# A minibinder for SLIT and NTRK-like protein 2

The target is SLIT and NTRK-like protein 2 from Asterias rubens.

Target sequence: MPPKPAMNSDLSMNFLREKPEDWLLQFDYLVYLSVSGNLISNSFKVPPSLRSLSAYDNQLQDIRMMMETGKLWKVSFARNKLEVIRTDTFRNCNELAKVGLSANKISQIEPGGLSVSNSTEIWLNDNPGVELSPAAFGGRRFKSISLQGNHLTSIESYTLGGMLLTV

Starting binder: MSNKRGIILKDLDKLTEEQLKILKEMAKDVDYVAIIFKDGSIITVYPNGEVENSKNIKIPEEAKEILKKFIE

A model of the two together, with the target as the first chain:
């Protein structure tokens, strides 16, 4: 008998790559989701009820579809492949207490890309090429930002408008 | 490092037949899908479609680390 062809190598679609939001949205009351430690490269929509998303140790290059819901309280995208944080990525997240972006390759934060809530801890450690300016925050405040391992030479060269910094 | 890849859904009240079908498809891309219900019961779905339902299910060590972060 001929060998059975591998479904994923021929015609099958990777569930998490192709249309994960079609499937995840069937979990109307889901509160906590972890997809950490996987091979996910594409952003996807999550259920509107979701409070906590753990997606660290993946290959994500974009997170915007995950951030479209407004109930998120904690998210981690640490140890991914992010290079740019786009304008208004977190605009819907008024309850966000923590966003983890550490250990990516973020070099650019578009104006308003880190516009979050007053209560939000931003973890941006180990992004050594990152450029940070007050425009990143879009005139909004945050609780704290962690910037260790980024090789920032001077924070006094930028006006951060009363924001709390942790270096 | 751990080479076990997993997906964890926590604080569900119940699981419908349609949702279980979705979890079985998700499980094909990972080593396990674990569902932790609000009452503390656990269902684990494996890549071959097998479903394990146990109050004292043994979960992989790497999943324990992920669960700690949900608590924090």
């Amino acid at each position: 008998m001929p060998p059975k062809p591998a479904m994923n190598s021929d015609l099958s679609m990777n569930f998490l790559r192709e249309k994960p939001e079609d499937w995840l949205l069937q979990f109307d009351y889901l509160v906590y989701l972890s997809v950490s430690g996987n091979l996910i490269s594409n952003s996807f929509k999550v259920p509107p009820s979701l409070r906590s998303l753990s997606a660290y140790d993946n290959q994500l290059q974009d997170i915007r579809m995950m951030m479209e819901t407004g109930k998120l309280w904690k998210v981690s995208f640490a140890r991914n492949k992010l290079e740019v944080i786009r304008t208004d990525t977190f605009r819907n997240c008024n309850e966000l207490a923590k966003v983890g972006l550490s250990a990516n390759k973020i070099s650019q934060i578009e104006p308003g890309g880190l516009s979050v809530s007053n209560s939000t801890e931003i973890w941006l450690n180990d992004n050594p090429g990152v450029e940070l300016s007050p425009a990143a925050f879009g005139g909004r405040r945050f609780k704290s930002i962690s910037l260790q391992g980024n090789h920032l030479t001077s924070i006094e060269s930028y006006t951060l408008g009363g924001m709390l910094l942790t270096v | 490092m751990s080479n076990k890849r997993g997906i964890i859904l926590k604080d569900l009240d119940k699981l419908t037949e349609e949702q279980l079908k979705i979890l079985k498809e998700m499980a094909k891309d990972v080593d396990y899908v674990a569902i932790i219900f609000k009452d503390g019961s656990i269902i684990t779905v494996y890549p071959n479609g097998e479903v394990e339902n146990s109050k004292n299910i043994k979960i992989p060590e790497e999943a324990k680390e992920i669960l700690k972060k949900f608590i924090e």

All structures and binding effects here come from computation, not from experiment.

## Polar residues of the helices and first strand

Problem: Gln19, in the binder's first helix, hydrogen-bonds to the backbone of target Gln26 and rests against target Phe27. What does Gln19Leu do?

Solution: The mutant scores far below the starting design and cannot be placed reliably on the target. Leucine has no side-chain hydrogen-bond donor, which may explain the loss.

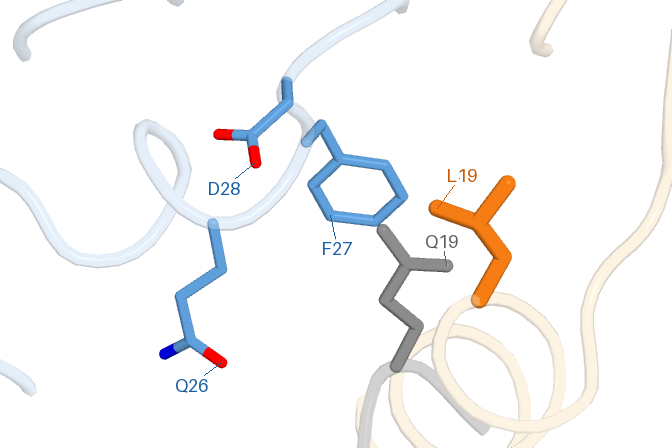
Gln19Leu near target Gln26, Phe27 and Asp28, with the old side chain gray, the new one orange and target residues blue. The close-ups each come from a single predicted structure, whose polar contacts are dashed; the description keeps to bonds found in a majority of the models.

Problem: Lys10, in the binder's first strand, pairs backbone to backbone with target Tyr32 and also leans on it. How does Lys10Phe fare?

Solution: It is computed to be strongly unfavorable, leaving the binding mode uncertain. A rigid ring may fit beside the tyrosine less easily than a flexible chain.

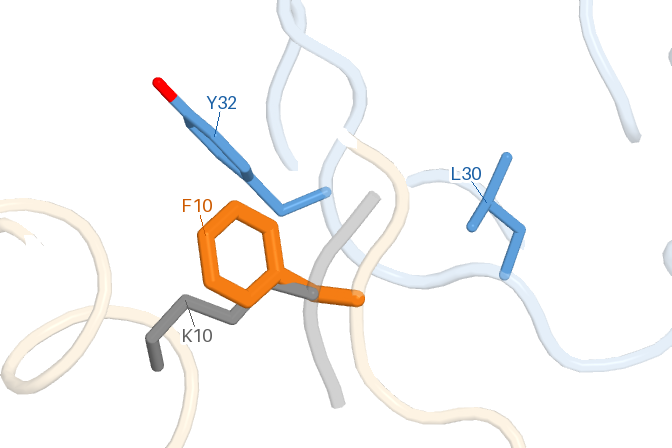
Lys10Phe beside target Leu30 and Tyr32.

Problem: Lys69, in the binder's second helix, touches target Tyr56. What follows from Lys69Ile?

Solution: The mutant underperforms badly in silico and has no dependable placement. Perhaps the shorter, branched isoleucine cannot lie along the ring as lysine can.

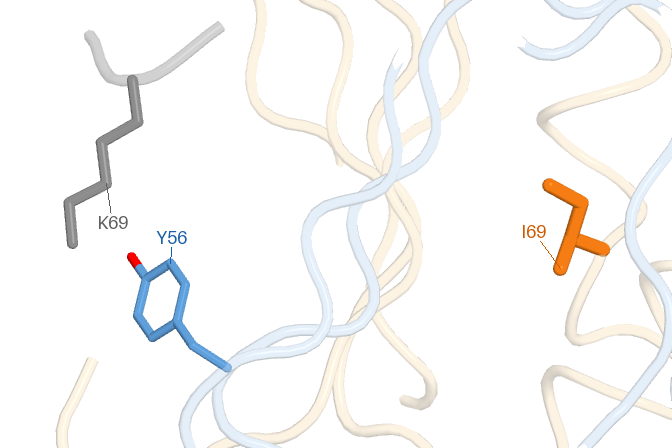
Lys69Ile, overlaid on the earlier pose, with target Tyr56.

Problem: Return to binder Gln19 and its bond to the target's Gln26 backbone. What about the polar mutation Gln19Asp?

Solution: This is expected to reduce affinity sharply, and no clear complex emerges. Aspartate is shorter and cannot donate to a backbone carbonyl, so polarity alone seems insufficient.

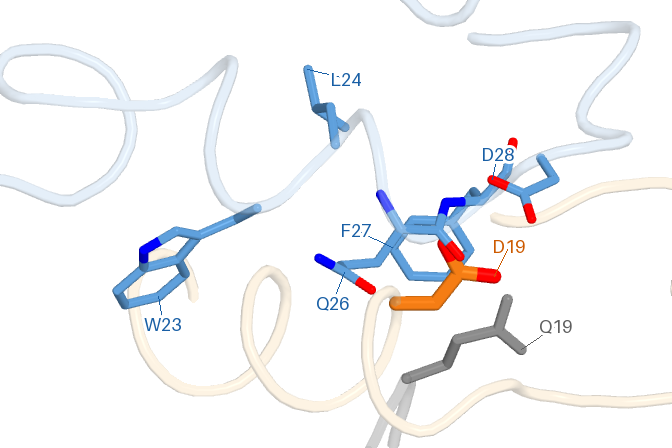
Gln19Asp, overlaid on the earlier pose, near target Trp23, Gln26, Phe27 and Asp28.

## The first strand and its surroundings

Problem: Leu12, in the loop after the binder's first strand, contacts target Leu30. How does Leu12Phe compare?

Solution: It scores below the starting design, with an uncertain pose. The ring keeps the position hydrophobic but may be the wrong shape.

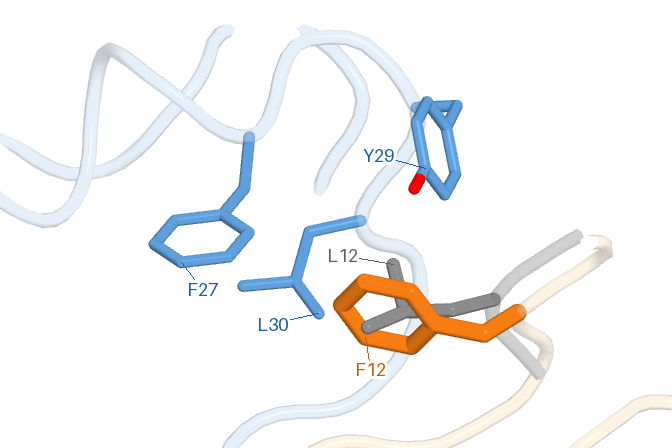
Leu12Phe near target Phe27, Tyr29 and Leu30.

Problem: Binder Ile8 pairs its backbone with target Ser34, and the backbone of the binder's terminal Glu72 bonds to target Lys74. What happens with Ile8Lys+Glu72Leu?

Solution: The pair is computed to be very unfavorable, and its placement is unresolved. Both bonds used the binder's backbone, so they offer no direct explanation, and neither mutation can be singled out.

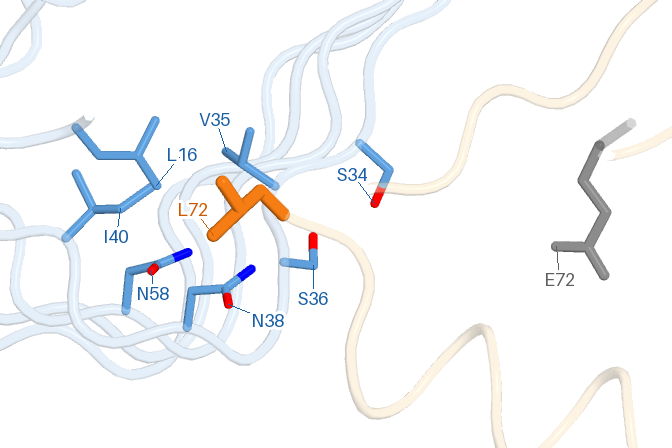
Glu72Leu, overlaid on the earlier pose, with target residues including Ser34, Val35 and Asn38.

Problem: Ile7, on the binder's first strand, nestles against target Leu16 and Val35. What is the effect of Ile7Trp?

Solution: The mutant underperforms the starting design in silico and yields no trustworthy pose. Tryptophan is probably too bulky for this spot.

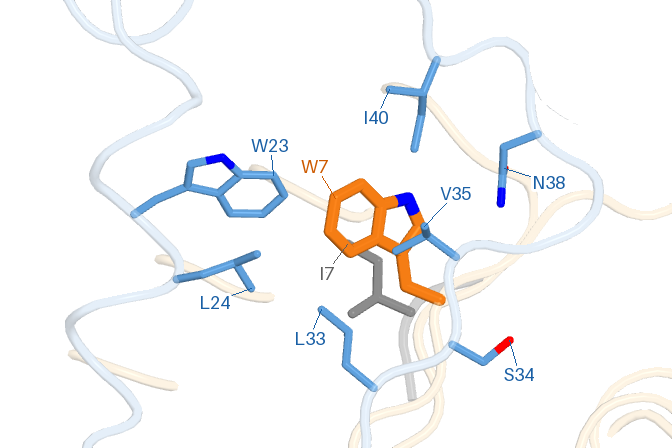
Ile7Trp among target Trp23, Leu33, Val35 and Asn38.

Problem: Met26, in the binder's first helix, reaches target Phe15 and Leu24. Where does Met26Tyr land?

Solution: It scores well below the starting design, without a settled binding mode. A stiff ring with a polar tip may suit this hydrophobic patch poorly.

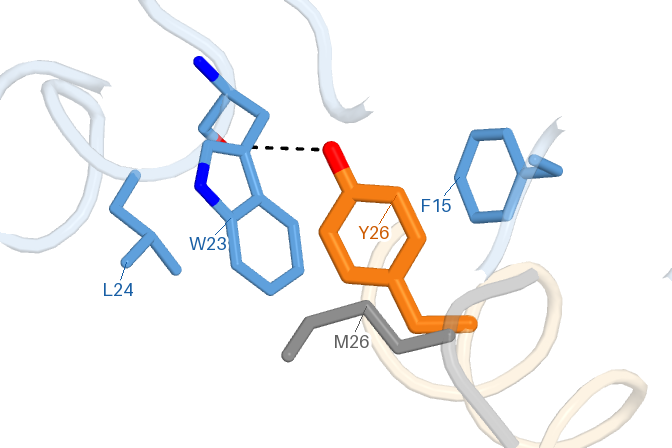
Met26Tyr with target Phe15, Trp23 and Leu24.

Problem: Consider binder Ile8 again, paired through its backbone with target Ser34. What does Ile8Glu do alone?

Solution: A large drop in affinity is expected, and the pose is unreliable. Both glutamate and the earlier lysine replace a beta-branched, strand-favoring residue with a charged one, which could weaken the pairing.

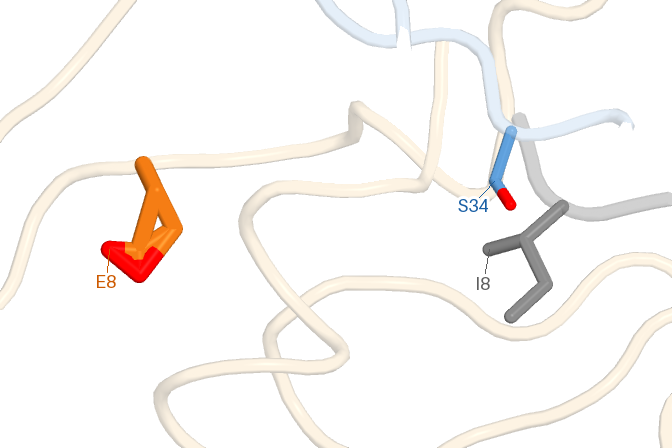
Ile8Glu, overlaid on the earlier pose, with target Ser34.

Problem: Binder Ile7 meets target Leu16 and Val35, while binder Leu15, in a loop, just grazes target Phe27. How does Ile7Asn+Leu15Ser perform?

Solution: It underperforms severely in silico, with no well-defined complex. Both positions lose hydrophobic surface, a plausible cause, though their shares are unknown.

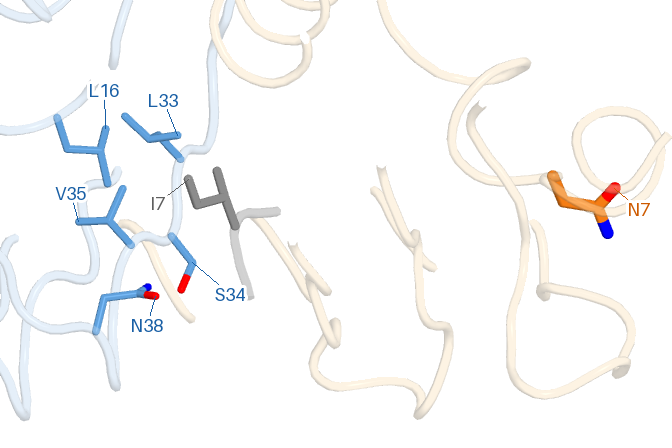
Ile7Asn, overlaid on the earlier pose, near target Leu16, Leu33 and Val35.

## The helices and third strand

Problem: Binder Met26 touches target Phe15 and Leu24, whereas Ile71, in the binder's second helix, has no lasting target contact. What comes of Met26Val+Ile71Val?

Solution: The mutant scores far above the starting design and becomes the best design so far. Val26 keeps target Phe15 and trades Leu24 for Lys19 and Trp23, while Val71 reaches target Tyr32. Binder Ile22 leaves target Phe27, and binder Glu25 leaves target Trp23. Smaller side chains may let the helices seat better, consistent with the result for tyrosine at 26, but neither valine is tested alone.

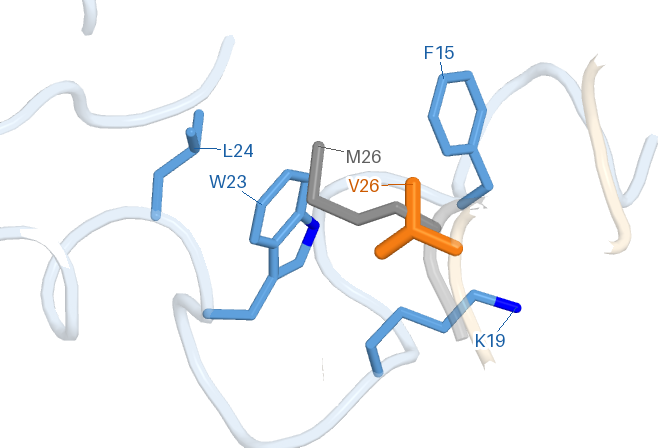
Met26Val with target Phe15, Lys19, Trp23 and Leu24.

Problem: Ile43, in the binder's third strand, makes no persistent contact with the target. What does adding Ile43Leu do?

Solution: It scores about level with the best design so far and is not kept. Leu43 also stays clear of the target, although binder Arg5 loses touch with target Leu39. A conservative swap away from the interface apparently matters little.

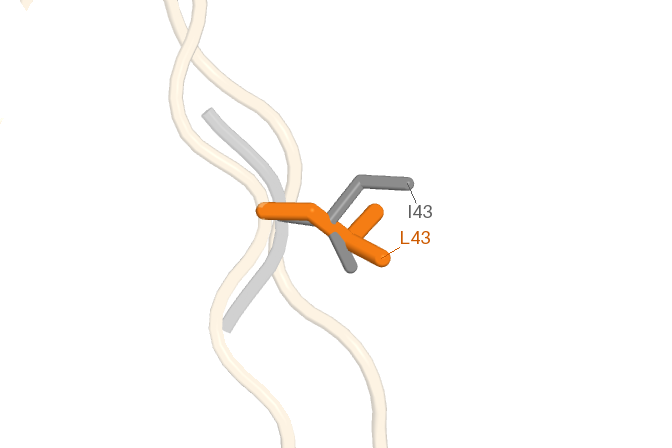
Ile43Leu, with no target residue near enough to draw.

## The first strand and the two helices

Problem: Binder Leu9 sits against target Phe27, Leu30 and Leu33, and binder Asp11 against target Val31 and Tyr32. How does Leu9Lys+Asp11Tyr fare?

Solution: It is computed to be highly unfavorable relative to the best design so far, and its pose is unclear. Burying lysine's charge in a hydrophobic cluster is a likely cost, though the tyrosine may contribute.

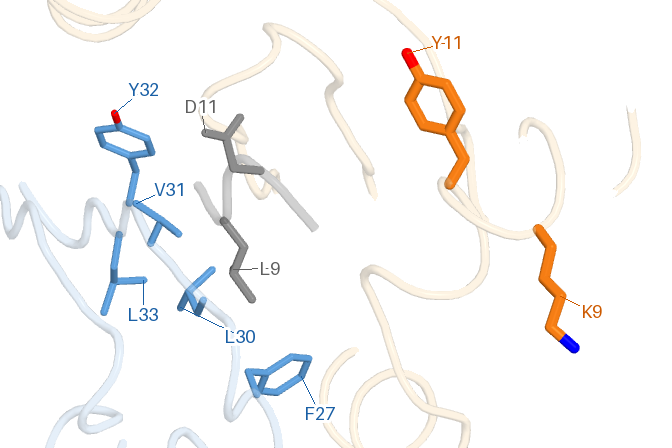
Leu9Lys+Asp11Tyr, overlaid on the earlier pose, with target Phe27 and Leu30 through Leu33.

Problem: Binder Lys10 pairs with target Tyr32, and binder Gln19 engages target Gln26 and Phe27. What happens with Lys10Phe+Gln19Tyr?

Solution: The mutant scores far below the best design so far. The binder shifts: Phe10 still touches target Tyr32 but pairs with the Val31 backbone instead. Tyr19 keeps target Phe27 and bonds to Asp28's backbone and side chain in place of Gln26. Binder Ile8 and Asp29 gain contacts, while binder Arg5, Ile7 and Asp11 lose some. The new bonds evidently do not compensate, and Lys10Phe was already costly alone.

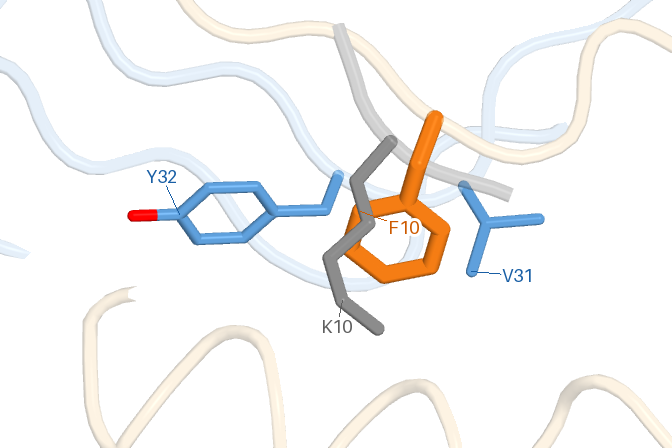
Lys10Phe beside target Val31 and Tyr32.

Problem: Binder Gln19 bonds to the target's Gln26 backbone, while Glu65, in the binder's second helix, has no regular partner on the target. What about Gln19Phe+Glu65Trp?

Solution: Affinity is expected to fall steeply from that of the best design so far. Phe19 touches target Gln26 and Phe27 without the hydrogen bond, and Trp65 finds target Tyr56. The pose moves, bringing some new contacts but parting binder Ile7, Leu9 and Asp11 from target Val35, Leu33 and Tyr32, respectively. Every replacement of Gln19 gives up the Gln26 bond or a clear pose altogether, suggesting that the bond matters, although Trp65 may share the blame here.

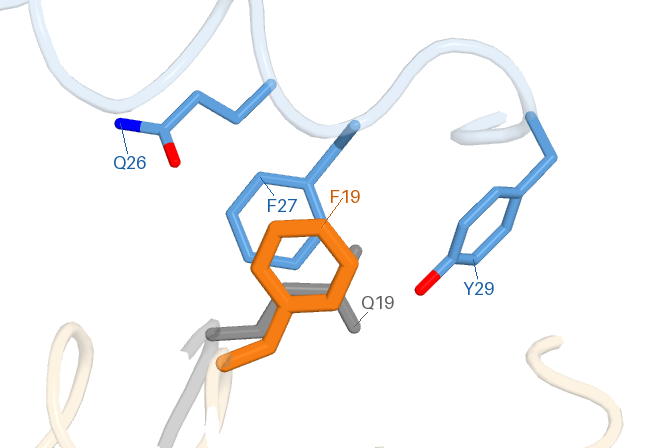
Gln19Phe near target Gln26, Phe27 and Tyr29.

Problem: Asp11, on the binder's first strand, lies against target Val31 and Tyr32. What does Asp11Val do?

Solution: It outperforms the best design so far in silico and takes its place. The pose adjusts, and Val11 now contacts target Leu30, which binder Leu12 relinquishes. Binder Lys10 gains backbone pairing and contact with target Val31, binder Ile8 reaches target Tyr32, and binder Arg5 slips off target Asn38. A compact, uncharged, strand-favoring residue probably suits this hydrophobic edge and helps extend the pairing.

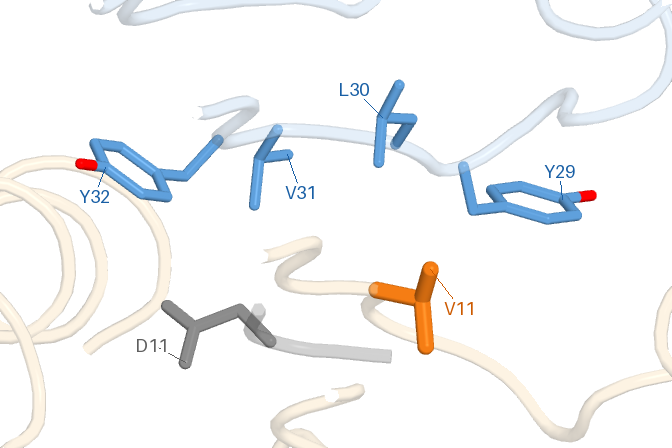
Asp11Val with target Tyr29, Leu30, Val31 and Tyr32.

Problem: Leu23, in the binder's first helix, touches target Phe27. Ile66, in its second, is surrounded by target Val31, Tyr32, Arg51, Ser52 and Trp73. What results from Leu23Phe+Ile66Trp?

Solution: The mutant scores far below the best design so far and has no convincing placement. Either ring could overcrowd a snug site, and the pair cannot tell us which.

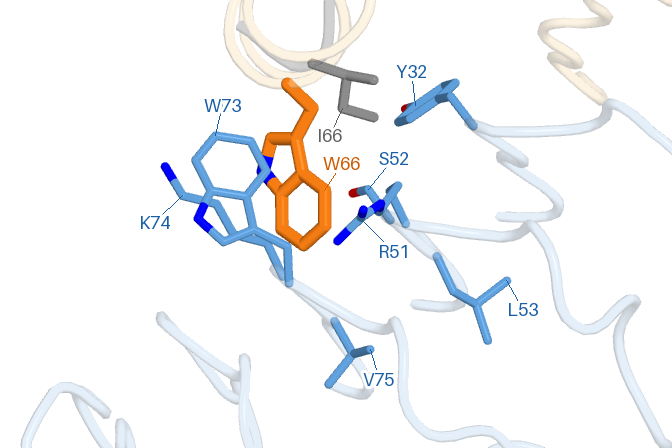
Ile66Trp, overlaid on the earlier pose, among target Tyr32, Arg51, Ser52 and Trp73.

## The whole interface

The best design overall carries Asp11Val+Met26Val+Ile71Val. It scores far above the start, and its interface is predicted with confidence.

Final binder: MSNKRGIILKVLDKLTEEQLKILKEVAKDVDYVAIIFKDGSIITVYPNGEVENSKNIKIPEEAKEILKKFVE

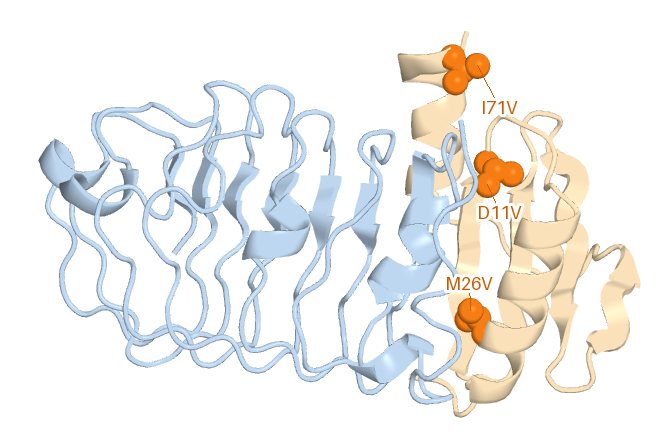
The final complex, with the target pale blue, the binder pale orange and the changed side chains as orange spheres.

The predictions favor a binder strand that pairs with the target's backbone at Val31, Tyr32 and Ser34. Along it, they prefer isoleucine at binder positions 7 and 8, flexible lysine at 10 and valine at 11, with Leu9 facing target Phe27, Leu30 and Leu33.

The binder's first helix covers target Trp23 and Phe27 with aliphatic Ile22, Leu23 and Val26, while the neutral amide of Gln19 bonds to the target's Gln26 backbone. In the second helix, Ile66 fits between target Tyr32, Arg51 and Trp73, Lys69 and Phe70 lean on Trp73, and Glu65 forms a salt bridge with target Lys74. Val26 and Val71 are supported only as a pair, and Val71 has no steady target contact in the final model.

The predictions argue against replacing Gln19 or Lys69, making binder positions 7 to 9 polar or charged, and adding aromatic bulk at the interface: every mutant with a new ring scores lower.